# Antibody variants against ATP synthase subunit delta

The target was ATP synthase subunit delta from Streptococcus sanguinis.

Target sequence: MDKKQYAIIEKYALPFVQTVFEKGQQEDVFEKLSQIKAVFAETGLADFLSHIGISDHEKEKSLRLFQNSGSQLLDNLIEIVILNHREDLFYEIVLESQHQLEKISNEFEVTLRSVQPLTASQKEKIRPIIEQKMGLKVRSLKEELDSSLIGGFVISANNKTIDASIKRQLQVIKEKLK

Starting antibody Fv, with each chain numbered sequentially: VH: EVKLLESGPGLVQPSQTLSLTCTVSGFSLTKNHISWVRQPPGKGLEWIAAIYAAGSTDYNSALKSRLSINRDTSKSQVFLKMNSLQTEDTAIYFCTRGGSKKKPGYWGPGTMVTVSS VL: DIQMTQSPPSLSASLGDKVTITCQASQDISDKVAWYQQKPGKAPRQLIRYASELSLGTPSRFSGSGSGRDFSFSISNVASEDIASYYCLQGRGELTFGAGTKLEIK

Predicted starting complex, target first:
Amino acid sequence: MDKKQYAIIEKYALPFVQTVFEKGQQEDVFEKLSQIKAVFAETGLADFLSHIGISDHEKEKSLRLFQNSGSQLLDNLIEIVILNHREDLFYEIVLESQHQLEKISNEFEVTLRSVQPLTASQKEKIRPIIEQKMGLKVRSLKEELDSSLIGGFVISANNKTIDASIKRQLQVIKEKLK
Amino acid sequence: EVKLLESGPGLVQPSQTLSLTCTVSGFSLTKNHISWVRQPPGKGLEWIAAIYAAGSTDYNSALKSRLSINRDTSKSQVFLKMNSLQTEDTAIYFCTRGGSKKKPGYWGPGTMVTVSS
Amino acid sequence: DIQMTQSPPSLSASLGDKVTITCQASQDISDKVAWYQQKPGKAPRQLIRYASELSLGTPSRFSGSGSGRDFSFSISNVASEDIASYYCLQGRGELTFGAGTKLEIK
Repeated sequence: MDKKQYAIIEKYALPFVQTVFEKGQQEDVFEKLSQIKAVFAETGLADFLSHIGISDHEKEKSLRLFQNSGSQLLDNLIEIVILNHREDLFYEIVLESQHQLEKISNEFEVTLRSVQPLTASQKEKIRPIIEQKMGLKVRSLKEELDSSLIGGFVISANNKTIDASIKRQLQVIKEKLK
Repeated sequence: EVKLLESGPGLVQPSQTLSLTCTVSGFSLTKNHISWVRQPPGKGLEWIAAIYAAGSTDYNSALKSRLSINRDTSKSQVFLKMNSLQTEDTAIYFCTRGGSKKKPGYWGPGTMVTVSS
Repeated sequence: DIQMTQSPPSLSASLGDKVTITCQASQDISDKVAWYQQKPGKAPRQLIRYASELSLGTPSRFSGSGSGRDFSFSISNVASEDIASYYCLQGRGELTFGAGTKLEIK
């Protein structure tokens, strides 16, 4: 993403997130943004909205399907995006808005990649290790299986990655997960 | 491999109906958008119509009363019909899957349509 | 509808030159311009999207700029393979192409 597009995305995301936080709506809005992300993950909507050969009318219709979300602040954001004809950036604005909400709360969705699924007991043990090592709270643990790993874990949050295959850290984590 | 191939009648008479087919391979019509663009000999490009992944359609407003775009997703085919042909409709007709940030654009080689008595 | 006035209609350049083509929209279209290359006898290829973003596979010697109503497309270090017609496309409203610019090499 080039610097010009990122600056435009921030112009929508930052004021929206600030207002959401000021009104104490961060948990409700975070959940609604997650629902929108899930729709984008299951469909070709991001490509549709960024496709310059599709009319603004068709893009507008698609975004209006997300209005009546139950959040007036989110519905207003969607309206502003439509009125400014920035439907092409909507998905990125959603991503940035959710990231900014995580930063304000210092509470993140953490992705854990491992060779095998962790047990519920192992997840409970690894959570405080992640929080200590990364200096954050864990909102949720998203597991991804990665058979290419020899052993150990790769932990990702806040656009940062800890490769727990580092022998010192891996030994600590392995011992606590036994 | 992504491919698009147009087929049509070649020569048609004025007032007749043009029927064009775009046959695609390497992607699904239910997840991609197809447009038709034409180019008269020695002239520029003109967008004509589109059919989107969800099945909705969009038309050049100047041509809309004469156009119909449909598809058969099971046969990977998109159909364009144009009624009441005139000599000004003589052109190469292209079907295309436009590019996005993550997907390259692809065009068929085009099919020539000559409208002449 | 939104019209795109493209100029010049033709250009003649030497190898290694920088050339610039312009499009002016009849109304504000933000950054919703794409640029296409059409080599003789071939289908068009999109080079630039959203005024300045290189499409996948576009060499970096192609560039675009502009916003609102005035847009430019440039080729630096023109090469023989750049012999083509170039078209702008506006994507704000119903899609319309500029009239095209034919590039020839001296």

All structures and outcomes described here were predicted by computation and have not been verified by measurement.

## Heavy Phe52 and Asn99

Phenylalanine in place of heavy Tyr52 (CDR-H2), with asparagine in place of heavy Gly99 (CDR-H3), enhanced predicted affinity. Phenylalanine kept tyrosine's contacts with target Phe48, Ile54 and Glu58, suggesting that this largely hydrophobic patch needed no hydroxyl. Asn99 only grazed target His51 and Ile52. Heavy Lys101 gained a backbone hydrogen bond to target Ser50, while light Tyr50 stopped resting against that serine. Both swaps were carried forward.

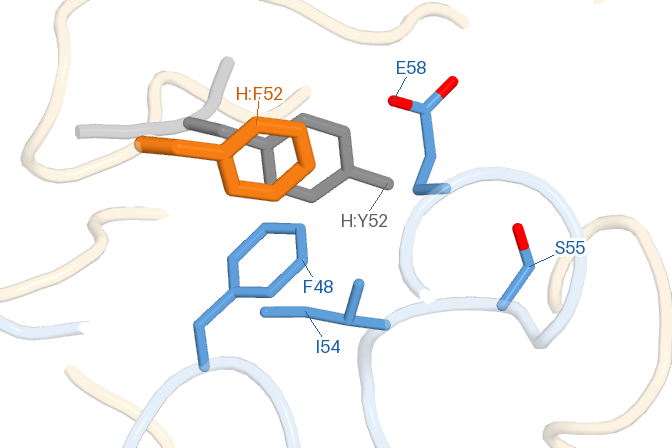
Phenylalanine (orange) in place of heavy Tyr52 (gray), with target Phe48, Ile54, Ser55 and Glu58 (blue). Throughout, dashed lines are the polar contacts of just the one model drawn; the description keeps to bonds found in a majority of the models.

## Heavy Val98, light Lys31 and Leu50

Valine in place of heavy Gly98, lysine in place of light Asp31 and leucine in place of light Tyr50 were strongly destabilizing for predicted binding. No reliable complex emerged. Asp31, in CDR-L1, had formed a salt bridge with target Arg86, which lysine would be expected to repel. Tyr50, in CDR-L2, had lain against target Ile52 and Asp88 and hydrogen-bonded to Lys59, a bond leucine's side chain cannot make. Valine also added bulk near target His51. Any of these could have contributed, and none was kept.

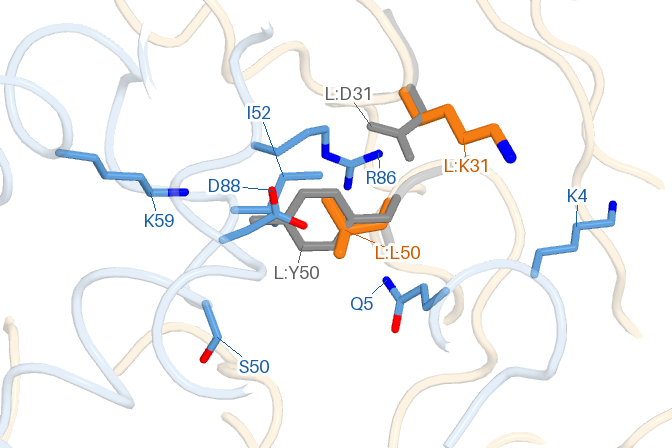
Leucine in place of light Tyr50 and lysine in place of light Asp31, overlaid on the earlier pose with target Ile52, Lys59, Arg86 and Asp88.

## Light Tyr52 and Gln53

Tyrosine in place of light Ser52 and glutamine in place of light Glu53, both in CDR-L2, appeared beneficial to modelled binding. Serine had made no lasting contact, whereas the longer tyrosine hydrogen-bonded to target Asp2 and lay against Asp2 and Lys4. Gln53 gave up glutamate's hydrogen bond to target Gln5. The added reach to the target's N-terminus plausibly outweighed that loss, and this mutant became the best design so far.

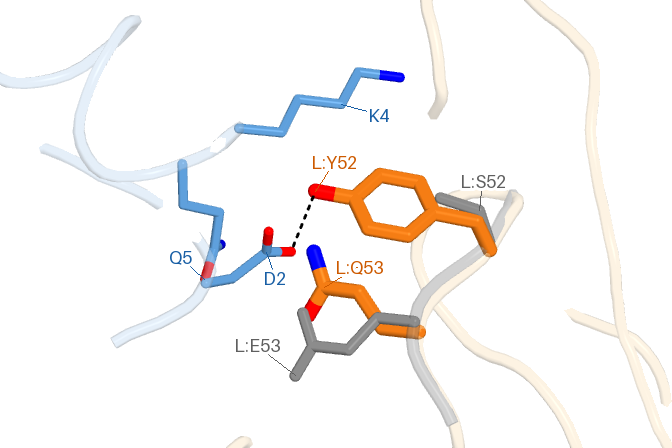
Tyrosine in place of light Ser52 and glutamine in place of light Glu53, with target Asp2, Lys4 and Gln5.

## Light Asp33 and Ala95

Aspartate in place of light Val33 (CDR-L1), with alanine in place of light Leu95 (CDR-L3), raised predicted affinity. Position 33 only brushed target Ile52 before and after, and alanine lost most of leucine's contact with target Gly53. These contacts did not explain the gain. Both swaps were retained.

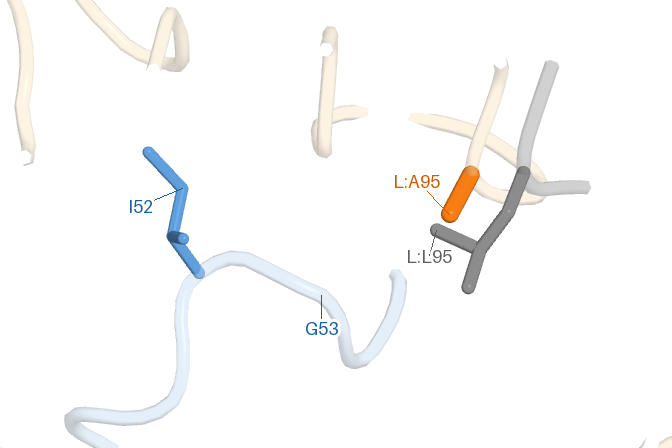
Alanine in place of light Leu95, with target Ile52 and Gly53.

## Light Ser31 and Leu91

With serine in place of light Asp31 and leucine in place of light Gly91, the complex was predicted to be much less stable. The mutant had no dependable binding mode. Serine removed the charge that had paired with target Arg86. Gly91, in CDR-L3, had skimmed the target from Ile52 to Asp56, where leucine may not have fitted. Both swaps were discarded.

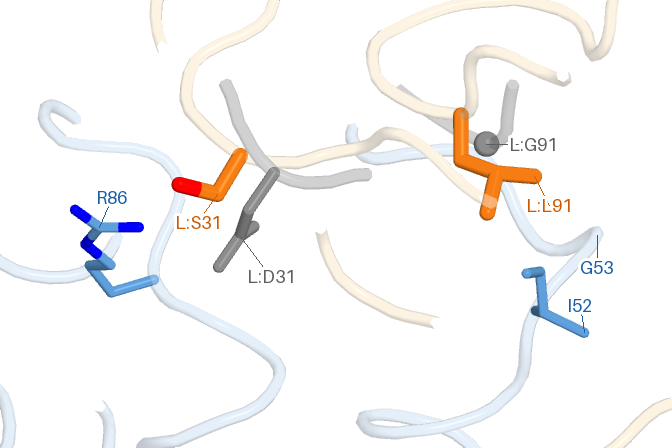
Leucine in place of light Gly91 and serine in place of light Asp31, with target Ile52, Gly53 and Arg86.

## Heavy Asp99 and Val100, light His92

Aspartate in place of heavy Asn99, valine in place of heavy Ser100 and histidine in place of light Arg92 enhanced predicted affinity. Asp99 stayed at the fringe of the interface. Val100 lost serine's hydrogen bond to target Asp47 but lay against both Asp47 and His51, and heavy His33 also reached Asp47. In CDR-L3, His92 exchanged arginine's salt bridge to target Asp56 for a hydrogen bond and close packing, while preserving the backbone bond to Asp56 and the contact with target His85. A closer fit may have compensated for the weaker polar pairing. All three swaps entered the best design so far.

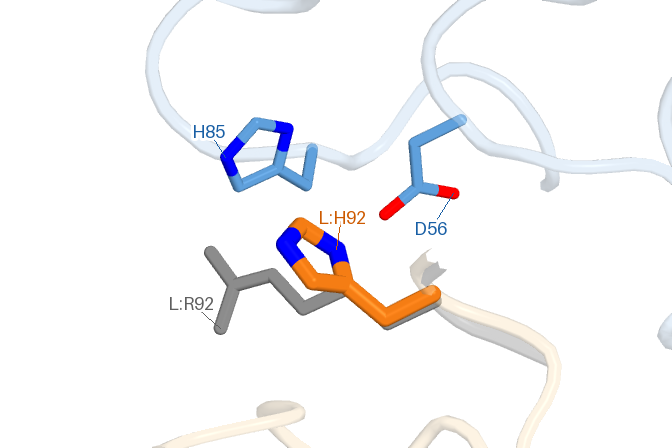
Histidine in place of light Arg92, with target Asp56 and His85.

## Light Ser52 and His95

Serine in place of light Tyr52, with histidine in place of light Ala95, was strongly destabilizing in the prediction. Serine gave up the contacts with target Asp2 and Lys4. His95 pressed against target Gly53 and Ile54 and hydrogen-bonded to the backbone from Gly53 to Ser55. These additions did not rescue the mutant, perhaps because burying a bulky polar ring carried its own cost. Neither swap was kept.

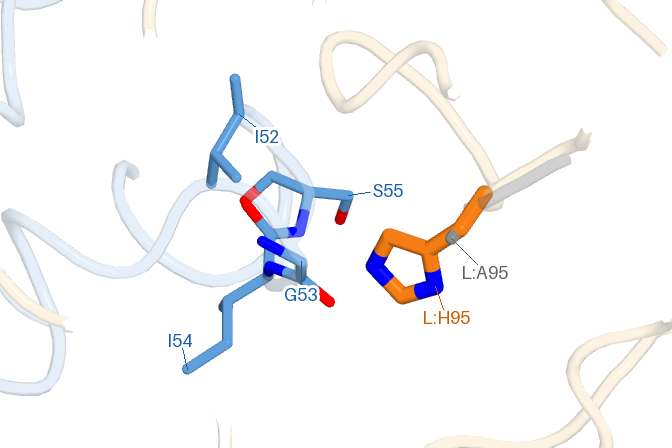
Histidine in place of light Ala95, with target Ile52, Gly53, Ile54 and Ser55.

## Heavy Gly99, light Asn30 and Ser52

Glycine in place of heavy Asp99, asparagine in place of light Ser30 and serine in place of light Tyr52 appeared detrimental to modelled binding. The contacts with target Asp2 and Lys4 again disappeared, and Asn30 merely brushed target Asn84, His85 and Arg86. Heavy His33 gained contact with target His51 but lost Asp47 and Phe48, including a hydrogen bond to the Phe48 backbone. The mutant was set aside. Its milder decline suggested that His95 had added to the preceding loss.

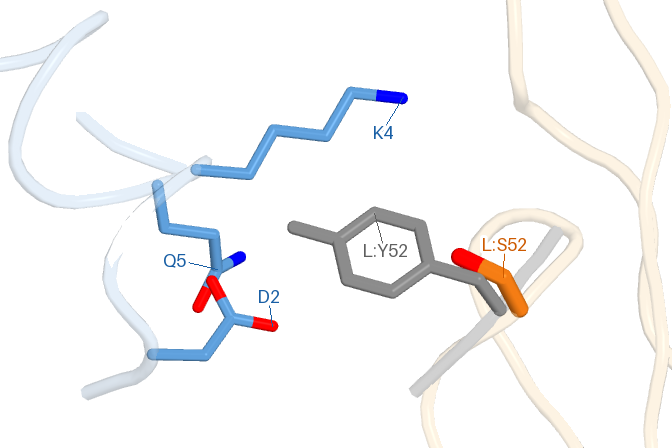
Serine in place of light Tyr52, with target Asp2, Lys4 and Gln5.

## Heavy Gly99 and light Leu50

Glycine in place of heavy Asp99, with leucine in place of light Tyr50, lowered predicted affinity. Position 99 remained marginal. Leucine still touched target Ile52 but lost tyrosine's packing against Ser50 and Asp88 and its hydrogen bonds to Lys59 and the Ser50 backbone. Light Lys32 gained contact with target Ile52, but lost its salt bridge to Asp88 and approached the like-charged Lys59. Hydrophobicity alone seemed insufficient at position 50, and the best design so far stood.

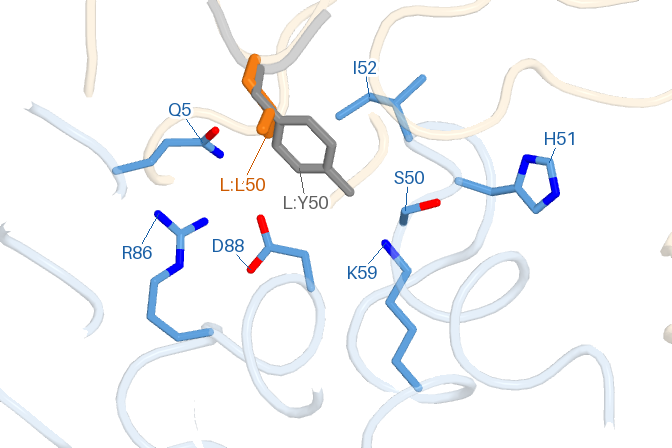
Leucine in place of light Tyr50, with target Ser50, Ile52, Lys59 and Asp88.

## Heavy Glu58 and light Asp50

With glutamate in place of heavy Asp58 and aspartate in place of light Tyr50, the modelled complex was less stable. Heavy Glu58, in CDR-H2, gained a hydrogen bond to target Ser55 but stayed close to the like-charged target Glu58. Asp50 lost tyrosine's contacts and put a negative charge beside target Asp88, while light Arg49 lost its bond to the target Ser50 backbone. New contacts from heavy Lys101 to target Ser50 and light Leu89 to target Ile52 apparently did not compensate. Both swaps were dropped.

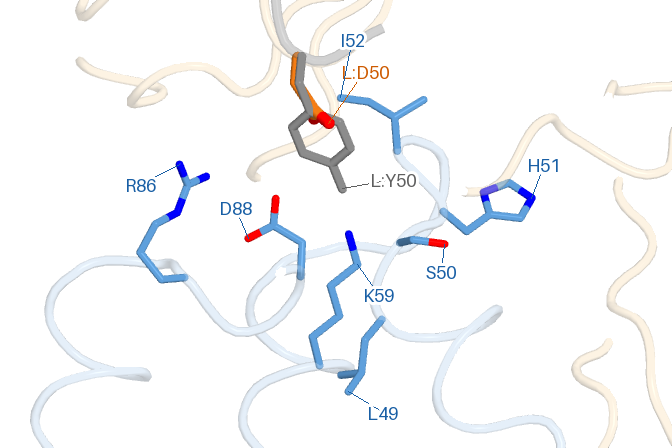
Aspartate in place of light Tyr50, with target Ser50, Ile52, Lys59 and Asp88.

## Heavy Gln101, light Tyr91 and Arg92

Glutamine in place of heavy Lys101, tyrosine in place of light Gly91 and arginine in place of light His92 sharply reduced predicted affinity. The mutant could not be placed reliably and was not kept. Glutamine removed the charge that had paired with target Glu92. Arg92 had been accommodated in earlier designs, so the lost salt bridge or crowding of the target loop by Tyr91 seemed likelier causes.

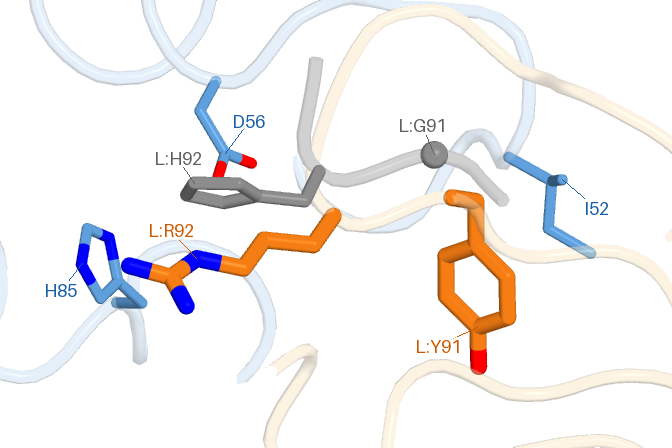
Arginine in place of light His92 and tyrosine in place of light Gly91, with target Ile52, Asp56 and His85.

## Light Val34 and Ser49

Valine in place of light Ala34 (CDR-L1), with serine in place of light Arg49 (framework), was destabilizing for predicted binding. Valine lay against target Ile52, as alanine had. Ser49 also touched Ile52 but lacked arginine's hydrogen bond to the target Ser50 backbone. The salt bridge from light Lys32 to target Asp88 and the bond from light Tyr50 to target Lys59 also vanished, suggesting a disturbed polar network. Neither swap was retained.

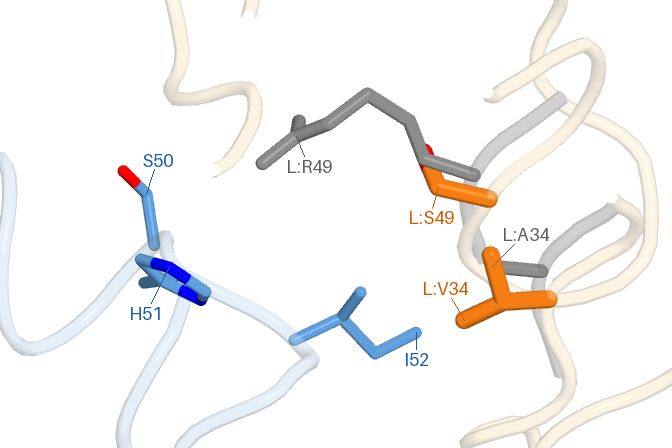
Serine in place of light Arg49 and valine in place of light Ala34, with target Ser50, His51 and Ile52.

## Heavy Gly99 and light Ala91

Glycine in place of heavy Asp99, with alanine in place of light Gly91, appeared highly detrimental to modelled binding. Ala91 pressed on target Gly53, and Gly99 made no lasting contact. Heavy Lys101 lost its backbone bond to target Ser50, although light Lys32 gained packing against target Asp56 and His85. Other mutants that restored Gly99 had declined less, suggesting that even a methyl group was too much at position 91. The mutant was discarded.

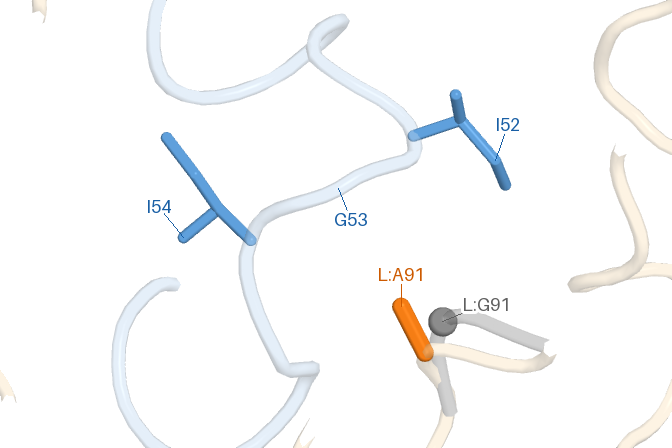
Alanine in place of light Gly91, with target Ile52, Gly53 and Ile54.

## Light Tyr53 and Gln91

Tyrosine in place of light Gln53, with glutamine in place of light Gly91, greatly lowered predicted affinity. No credible complex was obtained, and neither swap was kept. Gln53 had only grazed target Gln5. Crowding at position 91 was the likelier cause, since every replacement of that glycine accompanied a large decline, although none was tested alone.

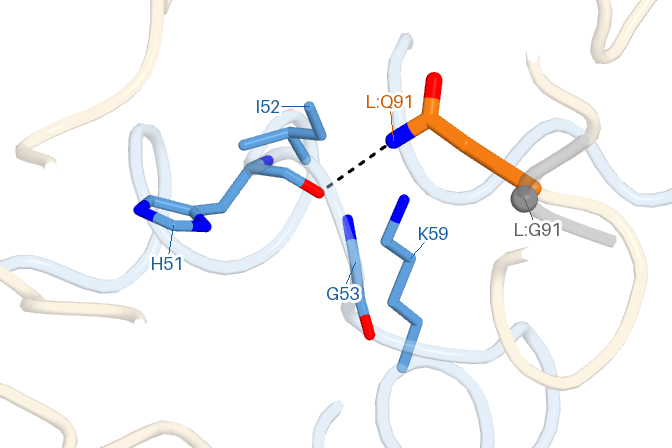
Glutamine in place of light Gly91, with target His51, Ile52, Gly53 and Lys59.

## Final design and target preferences

The best design overall carried heavy Phe52, Asp99 and Val100 and light Asp33, Tyr52, Gln53, His92 and Ala95. It was predicted to bind far better than the starting antibody, with a confidently modelled interface.

Final sequence: VH: EVKLLESGPGLVQPSQTLSLTCTVSGFSLTKNHISWVRQPPGKGLEWIAAIFAAGSTDYNSALKSRLSINRDTSKSQVFLKMNSLQTEDTAIYFCTRGDVKKKPGYWGPGTMVTVSS VL: DIQMTQSPPSLSASLGDKVTITCQASQDISDKDAWYQQKPGKAPRQLIRYAYQLSLGTPSRFSGSGSGRDFSFSISNVASEDIASYYCLQGHGEATFGAGTKLEIK

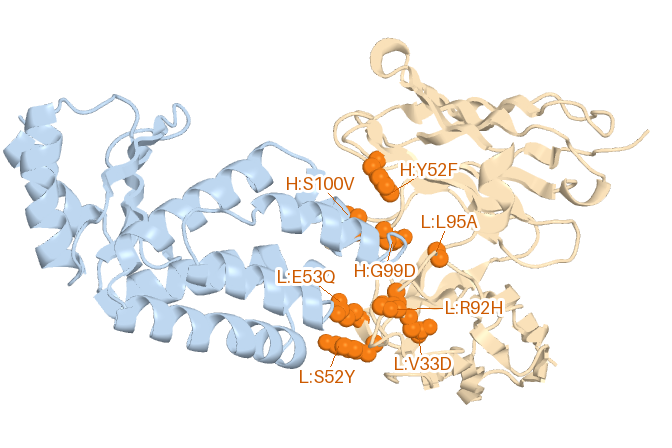
The final complex, with the target pale blue, the antibody pale orange and side chains that differ from the start as orange spheres.

Because swaps were always combined, individual preferences remained inferences. The predictions favored a close fit around the target loop from His51 to Ser55, with glycine at light 91 and alanine at light 34 and 95. They favored tyrosine at light 50 for the mixed surface of target Ser50, Ile52, Lys59 and Asp88, and tyrosine at light 52 to reach Asp2 and Lys4. On the heavy side, aromatic Phe52 covered target Phe48 and Ile54, while His33 and the small hydrophobic Val100 lay against Asp47.

The favored design also paired opposite charges: light Asp31 with target Arg86, light Lys32 with Asp56 and Asp88, heavy Lys101 with Glu92, and heavy Lys103 with Asp47. Light Arg49 hydrogen-bonded to the target Ser50 backbone, and light His92 to Asp56. The predictions argued against any side chain at light 91, a bulky polar ring at light 95, an acid facing target Asp88, and the loss of either CDR-L2 tyrosine or of the charge facing target Arg86.